Client: My target is a HipA N-terminal domain-containing protein from Gammaproteobacteria.

The target sequence is: MGRKVNVFMFGKLAGTIEEFNDQFAFTYSDNYKGKSVSLSLPIAQKTHLSKELHPYFTGLIPEGWLKKRFSEIQKIDERDTFGLLSANGADLLGAITVLPYVREHDSAKQVINT

The starting minibinder is: MSNKEEDQKKAKKIEKLIKLLRKIAKKIFKELEEEVEKSGDQNDESFEKVHEKRIEIIQIFKRPIYILQKLQQEFMN

Folding the sequences together gives this model.
């Protein structure tokens, strides 16, 4: 049973990140009409597998002392980058938002215009 | 087509700008952390003040990064 989250770009569902079998997968939504979320995650490749959370997403989480304090307050291991991204996914630098997984039909209710 | 090659170059330049802005924001976060560490006041009140300031900085940097990501999309295929 792996963890899963919705990834929004510009307030639209772009895809999901799923943890399974000691891997992570970022998968673009079939209904996503935008472009690549990053040059490192080209949309031509529907699924991006990696042993760890993809570096693009790891680069969005808190670092240093704040990472430690969020880890303590949220009760999430500092090395659990997926957990930290999920818990802090509403307050990221830029157009990406990460929210709890729900079916795509229901995902529009997750997003407040920002 | 030479237009596609120019678009790719623009998208890469914008990617570098996005990374730079994120790095600058993170350096500001680190400077805030260092000020709290030097003061020796690493308590819940100090954390709350740093967190409030971090949120403010996120809001300041969020829009220029968002705009650059929006512009970058125009040069992606």
């Amino acid at each position: 049973m792996g963890r899963k989250v919705n990834v929004f770009m510009f307030g639209k569902l772009a895809g999901t990140i799923e943890e399974f079998n000691d891997q992570f997968a970022f998968t673009y939504s079939d209904n996503y009409k935008g472009k690549s979320v990053s040059l490192s995650l080209p949309i031509a490749q529907k699924t991006h597998l990696s042993k760890e959370l993809h570096p693009y997403f790891t680069g969005l989480i808190p670092e240093g002392w704040l990472k430690k304090r969020f880890s303590e307050i949220q009760k999430i291991d500092e090395r659990d980058t997926f957990g930290l991204l999920s818990a802090n996914g509403a307050d990221l630098l830029g157009a990406i938002t990460v929210l709890p997984y729900v079916r795509e039909h229901d995902s529009a209710k997750q997003v407040i215009n920002t | 087509m030479s237009n596609k090659e120019e678009d790719q170059k623009k998208a890469k330049k914008i990617e570098k700008l996005i990374k730079l802005l994120r790095k600058i924001a993170k350096k500001i976060f680190k400077e805030l952390e260092e000020e709290v560490e030097k003061s020796g006041d690493q308590n819940d009140e100090s954390f709350e003040k740093v967190h409030e300031k971090r949120i403010e900085i996120i809001q300041i940097f969020k829009r220029p990064i968002y705009i650059l990501q929006k512009l970058q999309q125009e040069f992606m295929n």

How does it sit?

Consultant: Structures and outcomes here are computed, with each verdict resting on predicted interface scores rather than measured affinities. The binder lays two helices along the target. Near the turn between them, its Glu33, Val36, Phe47, Val50, His51 and Arg54 meet a largely hydrophobic helical patch formed by target Trp65, Leu66, Arg69, Phe70 and Ile73. In the middle, both helices surround target Leu93, and binder Lys26 pairs with target Glu63. At the far end, binder Tyr66, Gln69, Lys70, Gln73 and Met76 lie along target loops carrying Phe10, Lys35, Ser36, Leu39 and Ala95.

Client: What does Phe61Tyr do, in the binder's second helix?

Consultant: It is superior to the start by the score and becomes the working design. Both rings only graze target Leu93, so the contacts don't explain the gain. The added hydroxyl may suit a partly exposed position.

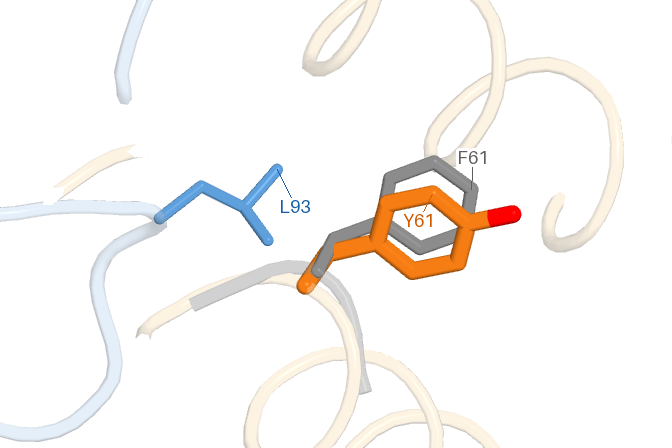
Phe61Tyr beside target Leu93, with the old side chain gray, the new one orange and the target's residues blue. These views use one predicted model apiece and draw its polar contacts as dashes; the text counts only contacts that most of the models share.

Client: How about Lys12Gln+Lys26Glu, in the first helix?

Consultant: The pair is predicted to weaken binding, so it is dropped. Position 12 brushes target Leu39 either way. Lys26, however, has a salt bridge to target Glu63 and a hydrogen bond to the Gly59 backbone, and glutamate trades these for a like charge near Glu63. Binder Arg22 and Ala25 also lose contacts around target Leu93. Repulsion is a plausible cause, though this variant can't separate the swaps.

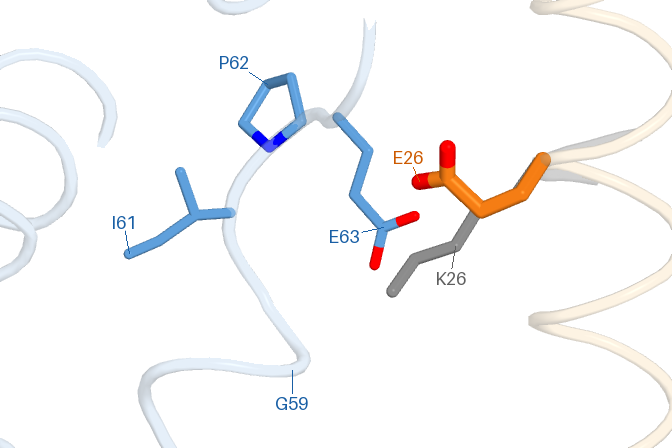
Lys26Glu with target Gly59, Ile61, Pro62 and Glu63.

Client: And Arg54Lys+Gln69Asn, in the second helix?

Consultant: That variant is far inferior by the score. Arg54 rests against target Leu66, whereas lysine finds no lasting partner. The shorter Asn69 keeps target Phe10 and Ala95 but loses Gln69's contact with Met9 and hydrogen bond to Tyr56. The binder's Lys26 salt bridge also goes. Either swap could be responsible, and neither is kept.

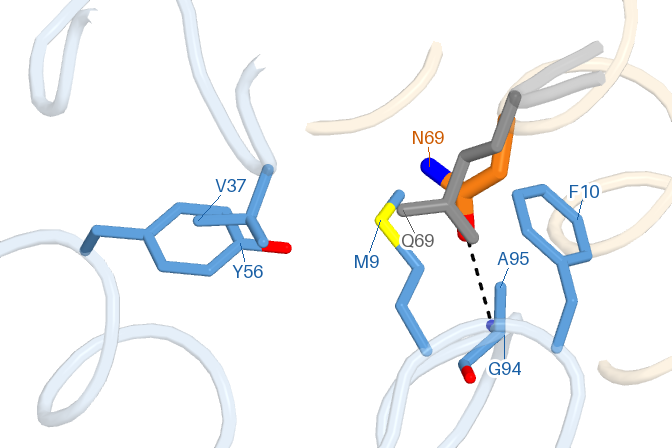
Gln69Asn with target Met9, Phe10, Tyr56 and Ala95.

Client: What about Asp41Ala, in the loop between the binder's helices?

Consultant: The score is essentially unchanged, and Asp41 stays. Neither side chain engages the target consistently, which probably explains why removing the charge matters so little.

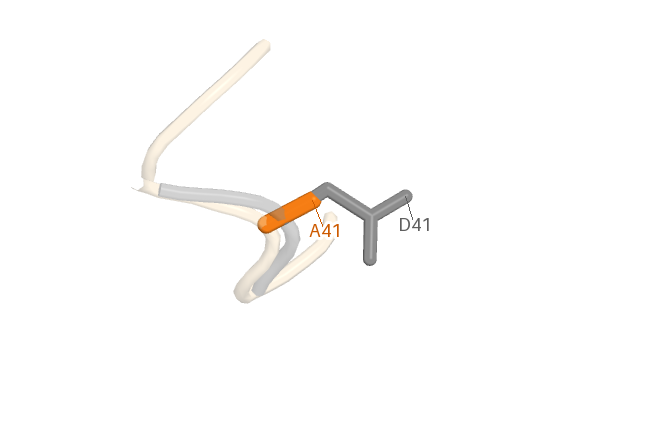
Asp41Ala, with no target residue near enough to be drawn.

Client: What happens with Tyr66Trp, in the second helix?

Consultant: It is predicted to strengthen binding and joins Tyr61 in the working design. Tryptophan lies against target Phe10 and Ala95 just as tyrosine does, and binder Lys62 gains a hydrogen bond to the target's Gly94 backbone. The broader ring may cover this nonpolar spot more fully.

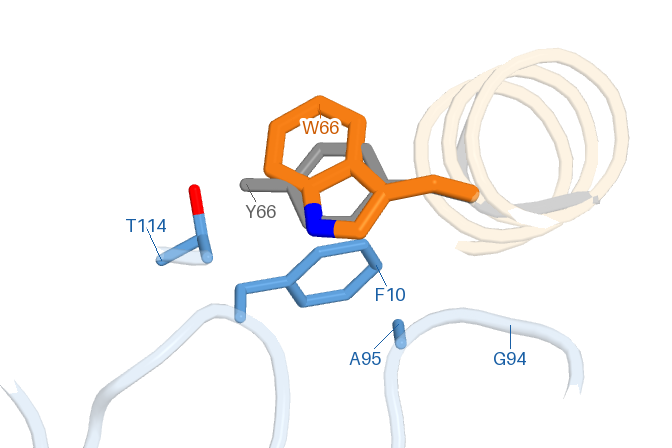
Tyr66Trp with target Phe10, Gly94 and Ala95.

Client: How does Glu33Gly fare, in the first helix?

Consultant: By the score it is superior, so Gly33 is carried forward. Glutamate touches target Trp65 and Leu66 and hydrogen-bonds to the Trp65 backbone, while glycine hardly reaches Trp65. Binder Phe47 and Val50 also lose touch with Leu66. In exchange, binder Glu37 settles against Trp65, and Arg54 gains a hydrogen bond to the target's Asp91 backbone. Glycine usually destabilizes a helix, but here the freed space may let its neighbors fit better.

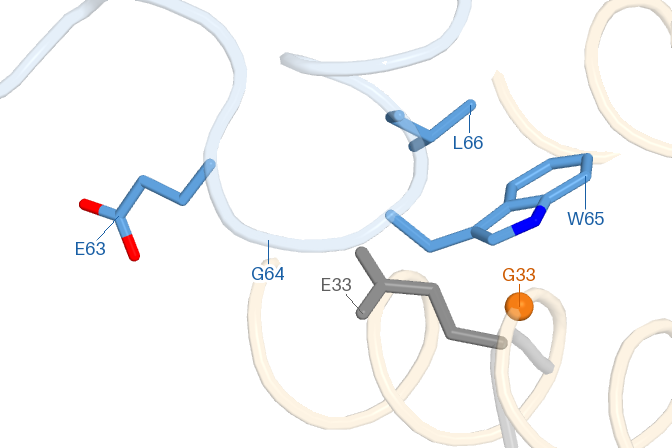
Glu33Gly with target Glu63, Gly64, Trp65 and Leu66.

Client: What of Val50Leu, in the second helix?

Consultant: Binding is predicted to weaken sharply, so valine remains. Both residues contact target Trp65, but with leucine, binder Phe29 loses target Leu66. I infer that the space is tight and a longer side chain disturbs the surrounding fit.

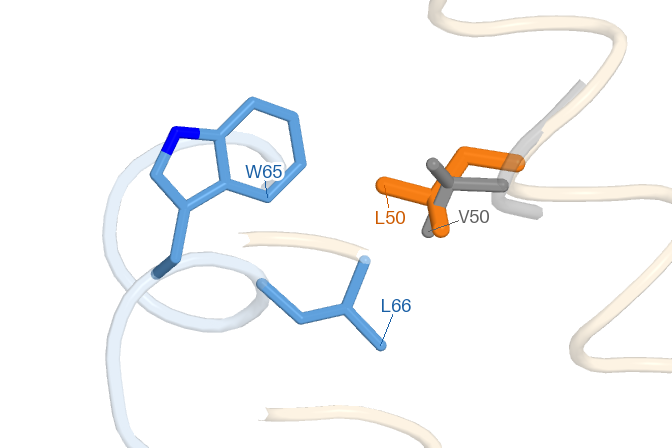
Val50Leu with target Trp65 and Leu66.

Client: And next door, His51Gln?

Consultant: It is inferior by the score and is set aside. Glutamine still meets target Phe70, so no lost contact accounts for the decline. Histidine's flat ring may simply suit an aromatic partner better than a flexible amide does.

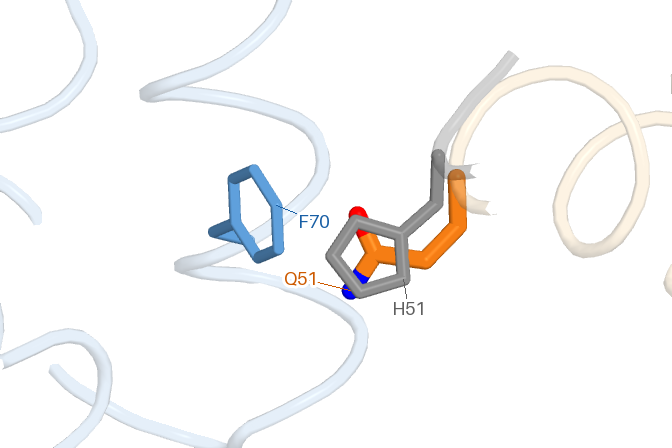
His51Gln beside target Phe70.

Client: What does Arg54Glu do?

Consultant: The prediction is much weaker binding, and Arg54 stays. Arginine lies along target Leu66 and Phe70 and donates a hydrogen bond to the Asp91 backbone. Glutamate cannot donate that bond and only skims Leu66. Binder Gln42, Ile55 and Lys62 also lose links to target Trp65, Asp91 and Gly94, respectively, and new contacts along the first helix don't compensate. The site seems to favor arginine's reach and hydrogen-bonding tip.

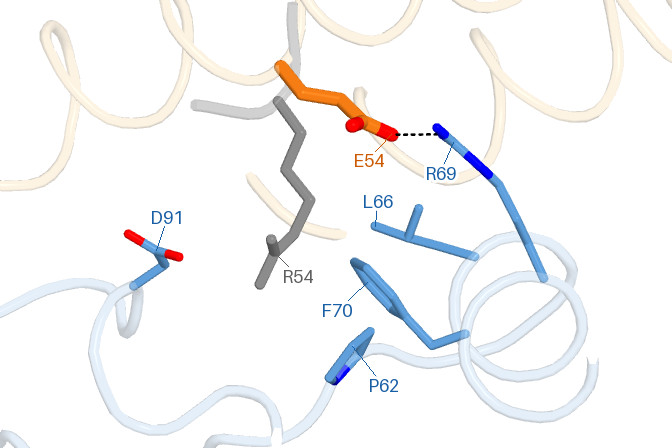
Arg54Glu with target Leu66, Phe70 and Asp91.

Client: How about Phe47Gln, early in the second helix?

Consultant: This one is far inferior by the score and is not kept. Phenylalanine nestles among target Trp65, Arg69, Phe70 and Ile73. With glutamine, the prediction yields no reliable placement, so I can't describe new contacts. A polar amide is probably a poor substitute for a ring in that hydrophobic setting.

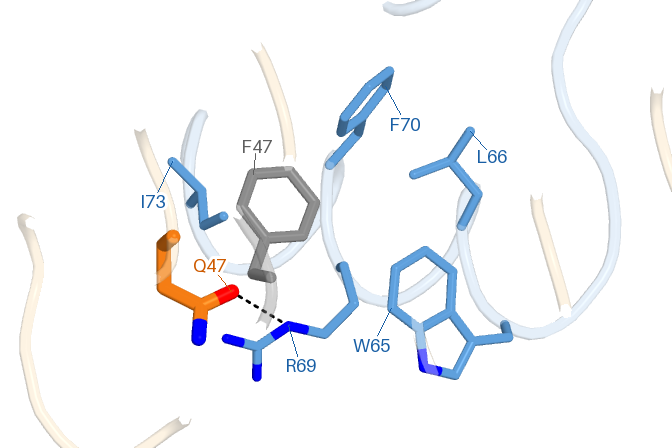
Phe47Gln with target Trp65, Leu66, Arg69, Phe70 and Ile73.

Client: And Phe47Val, at the same position?

Consultant: It too is predicted to weaken binding greatly, leaving Phe47 in place. Of the ring's target partners, valine retains only Arg69, and binder Arg54 and Ile55 let go of target Asp91. Taken with glutamine, this suggests that the site needs size, and perhaps aromatic shape, as well as hydrophobicity.

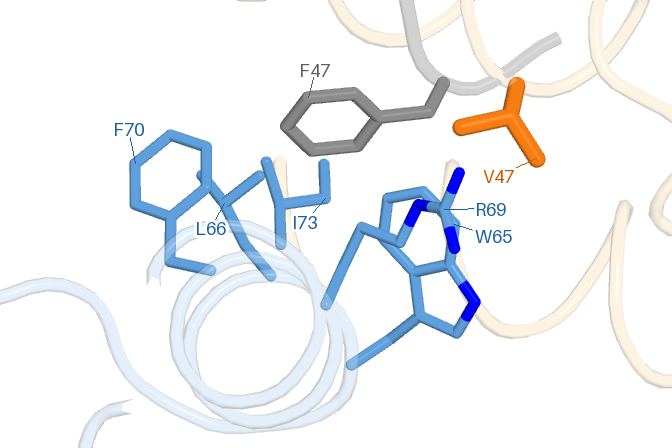
Phe47Val with target Trp65, Leu66, Arg69, Phe70 and Ile73.

Client: What about Phe29Ile+Met76Gln, in the first helix and the binder's tail?

Consultant: Together they are superior by the score, and both enter the working design. Ile29 touches target Leu66 more lightly than phenylalanine does. Gln76 keeps methionine's contacts with target Lys35, Ser36 and Leu39, gives up Ser38, and adds hydrogen bonds to Ser36's side chain and backbone. Binder Glu15 also gains hydrogen bonds to target Ser38 and the Leu39 backbone. An amide plausibly suits this serine-rich loop, but neither swap can be credited alone.

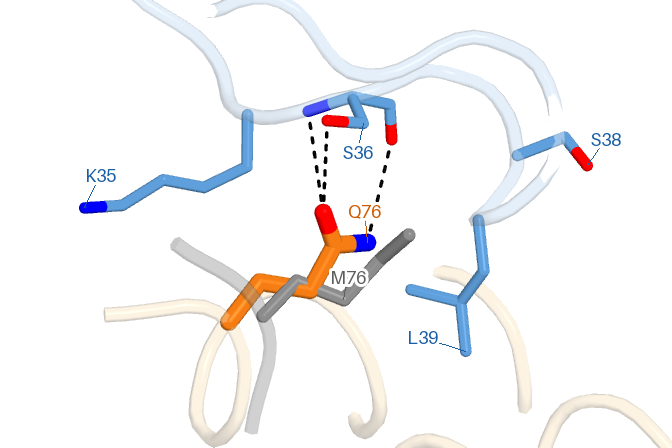
Met76Gln with target Lys35, Ser36, Ser38 and Leu39.

Client: How does Arg54Pro do?

Consultant: A large loss of binding strength is predicted, so it is discarded. Proline touches target Trp65 and Leu66 but lacks arginine's hydrogen bond to Asp91. Binder Val36, Glu37 and Gln42 also lose contacts with Trp65. Besides lacking reach, proline may distort the helix.

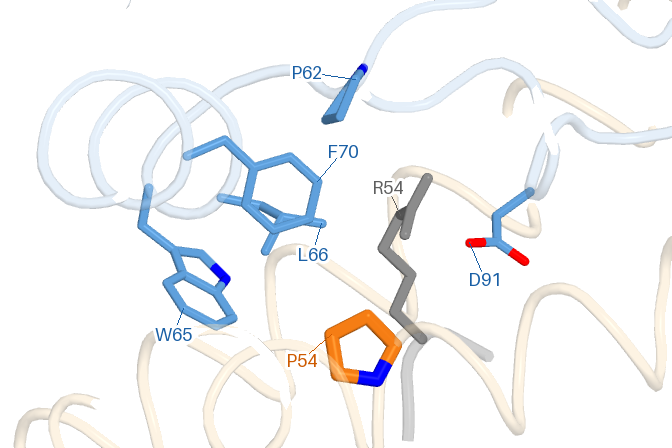
Arg54Pro with target Trp65, Leu66 and Asp91.

Client: And Gln73Phe, late in the second helix?

Consultant: It is about level by the score, so glutamine is retained. Gln73 touches target Phe10 and Lys35 and hydrogen-bonds to the Lys35 and Ser36 backbones. Phenylalanine loses those side-chain bonds but adds contact with target Met9 and Gly34, while its own backbone bonds to Lys35. The added packing may offset the polar loss.

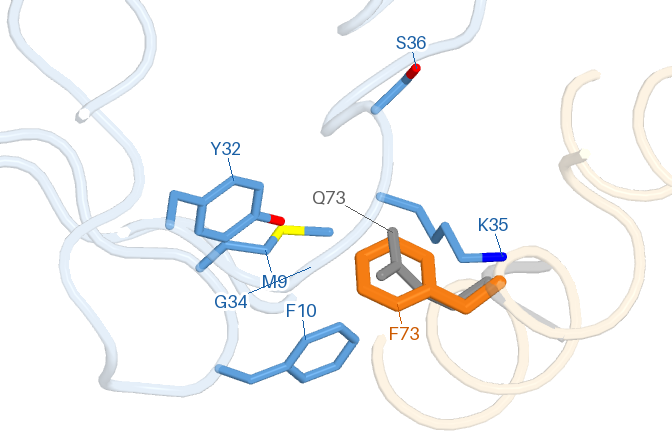
Gln73Phe with target Met9, Phe10, Gly34, Lys35 and Ser36.

Client: What happens with Ile29Gln?

Consultant: The variant is markedly inferior by the score, and Ile29 stays. Isoleucine just brushes target Leu66, and glutamine brushes Leu66 and Leu93, so direct contacts explain little. Elsewhere, binder Phe47 loses target Leu66 and Gln42 loses its packing against Trp65. Since phenylalanine and isoleucine both serve here, a nonpolar residue may help hold the binder's helices in position.

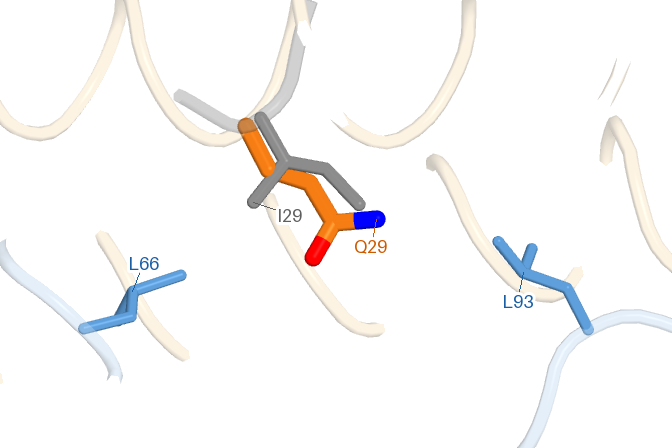
Ile29Gln with target Leu66 and Leu93.

Client: How about His51Lys+Arg54Glu?

Consultant: That combination is predicted to weaken binding substantially and is not adopted. Lys51 loses histidine's contact with target Phe70. Glu54 lies against target Leu66 and Phe70 but lacks the bond to Asp91, and binder Ile55 and Lys62 again lose their links to target Asp91 and Gly94. Arg54Glu alone causes a large decline in an earlier working design, so lysine's share is unclear.

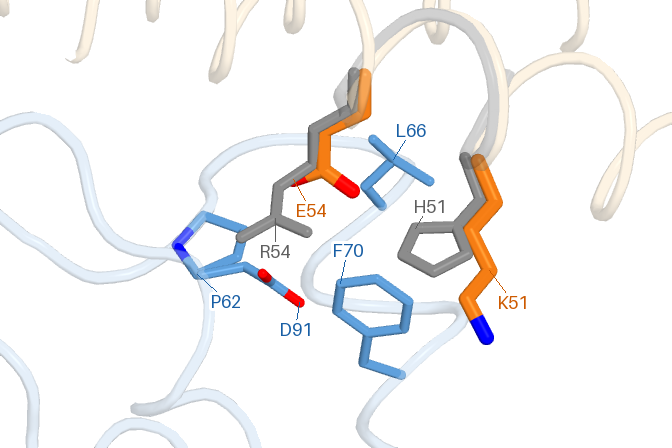
His51Lys+Arg54Glu with target Leu66, Phe70 and Asp91.

Client: What does Lys70Arg do, in the second helix?

Consultant: Predicted binding stays about the same, and lysine is kept. Both long, positively charged side chains rest against target Phe10, apparently interchangeably.

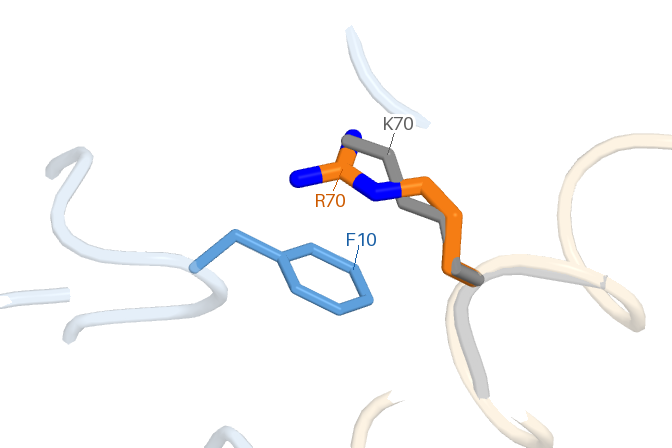
Lys70Arg beside target Phe10.

Client: Which design is best overall?

Consultant: The one carrying Phe29Ile+Glu33Gly+Phe61Tyr+Tyr66Trp+Met76Gln. It is far superior to the start by the score, and its interface is predicted with confidence.

Its sequence is: MSNKEEDQKKAKKIEKLIKLLRKIAKKIIKELGEEVEKSGDQNDESFEKVHEKRIEIIQIYKRPIWILQKLQQEFQN

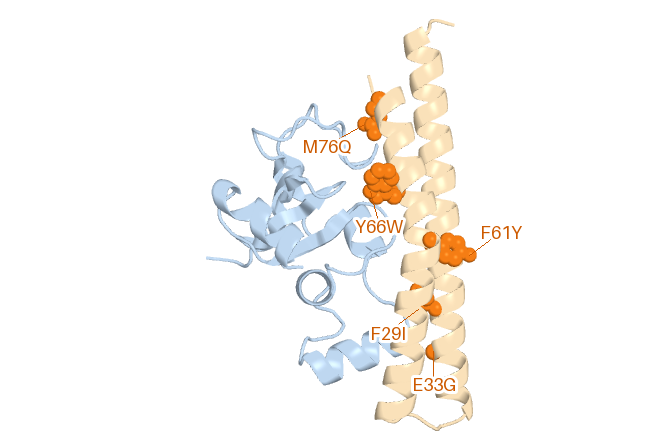
The whole final complex, with the target pale blue, the binder pale orange and the side chains that differ from the start as orange spheres.

Client: So what does this target want from a binder?

Consultant: At the target's helical patch, from Trp65 to Ile73, the predictions favor a large aromatic at binder position 47, compact valine at 50 and histidine at 51. They favor arginine at 54, reaching from target Leu66 to the Asp91 backbone, with a nonpolar residue at 29 and glycine at 33.

In the middle, the best design surrounds target Leu93 with Arg22, Ala25, Ile58 and Ile65, none of them varied here. It keeps Lys26 opposite target Glu63, and tyrosine is preferred over phenylalanine at 61.

Around target Phe10 and Ala95, the predictions favor tryptophan at binder position 66. Gln69 and Gln76 supply hydrogen bonds to the target's loops, though the evidence for each comes from paired swaps. Binder positions 41, 70 and 73 tolerate the alternatives tried.

The predictions argue against a small or polar residue at 47, leucine at 50, glutamine at 29 or 51, and glutamate or proline at 54. Less certainly, they also discourage a negative charge facing target Glu63.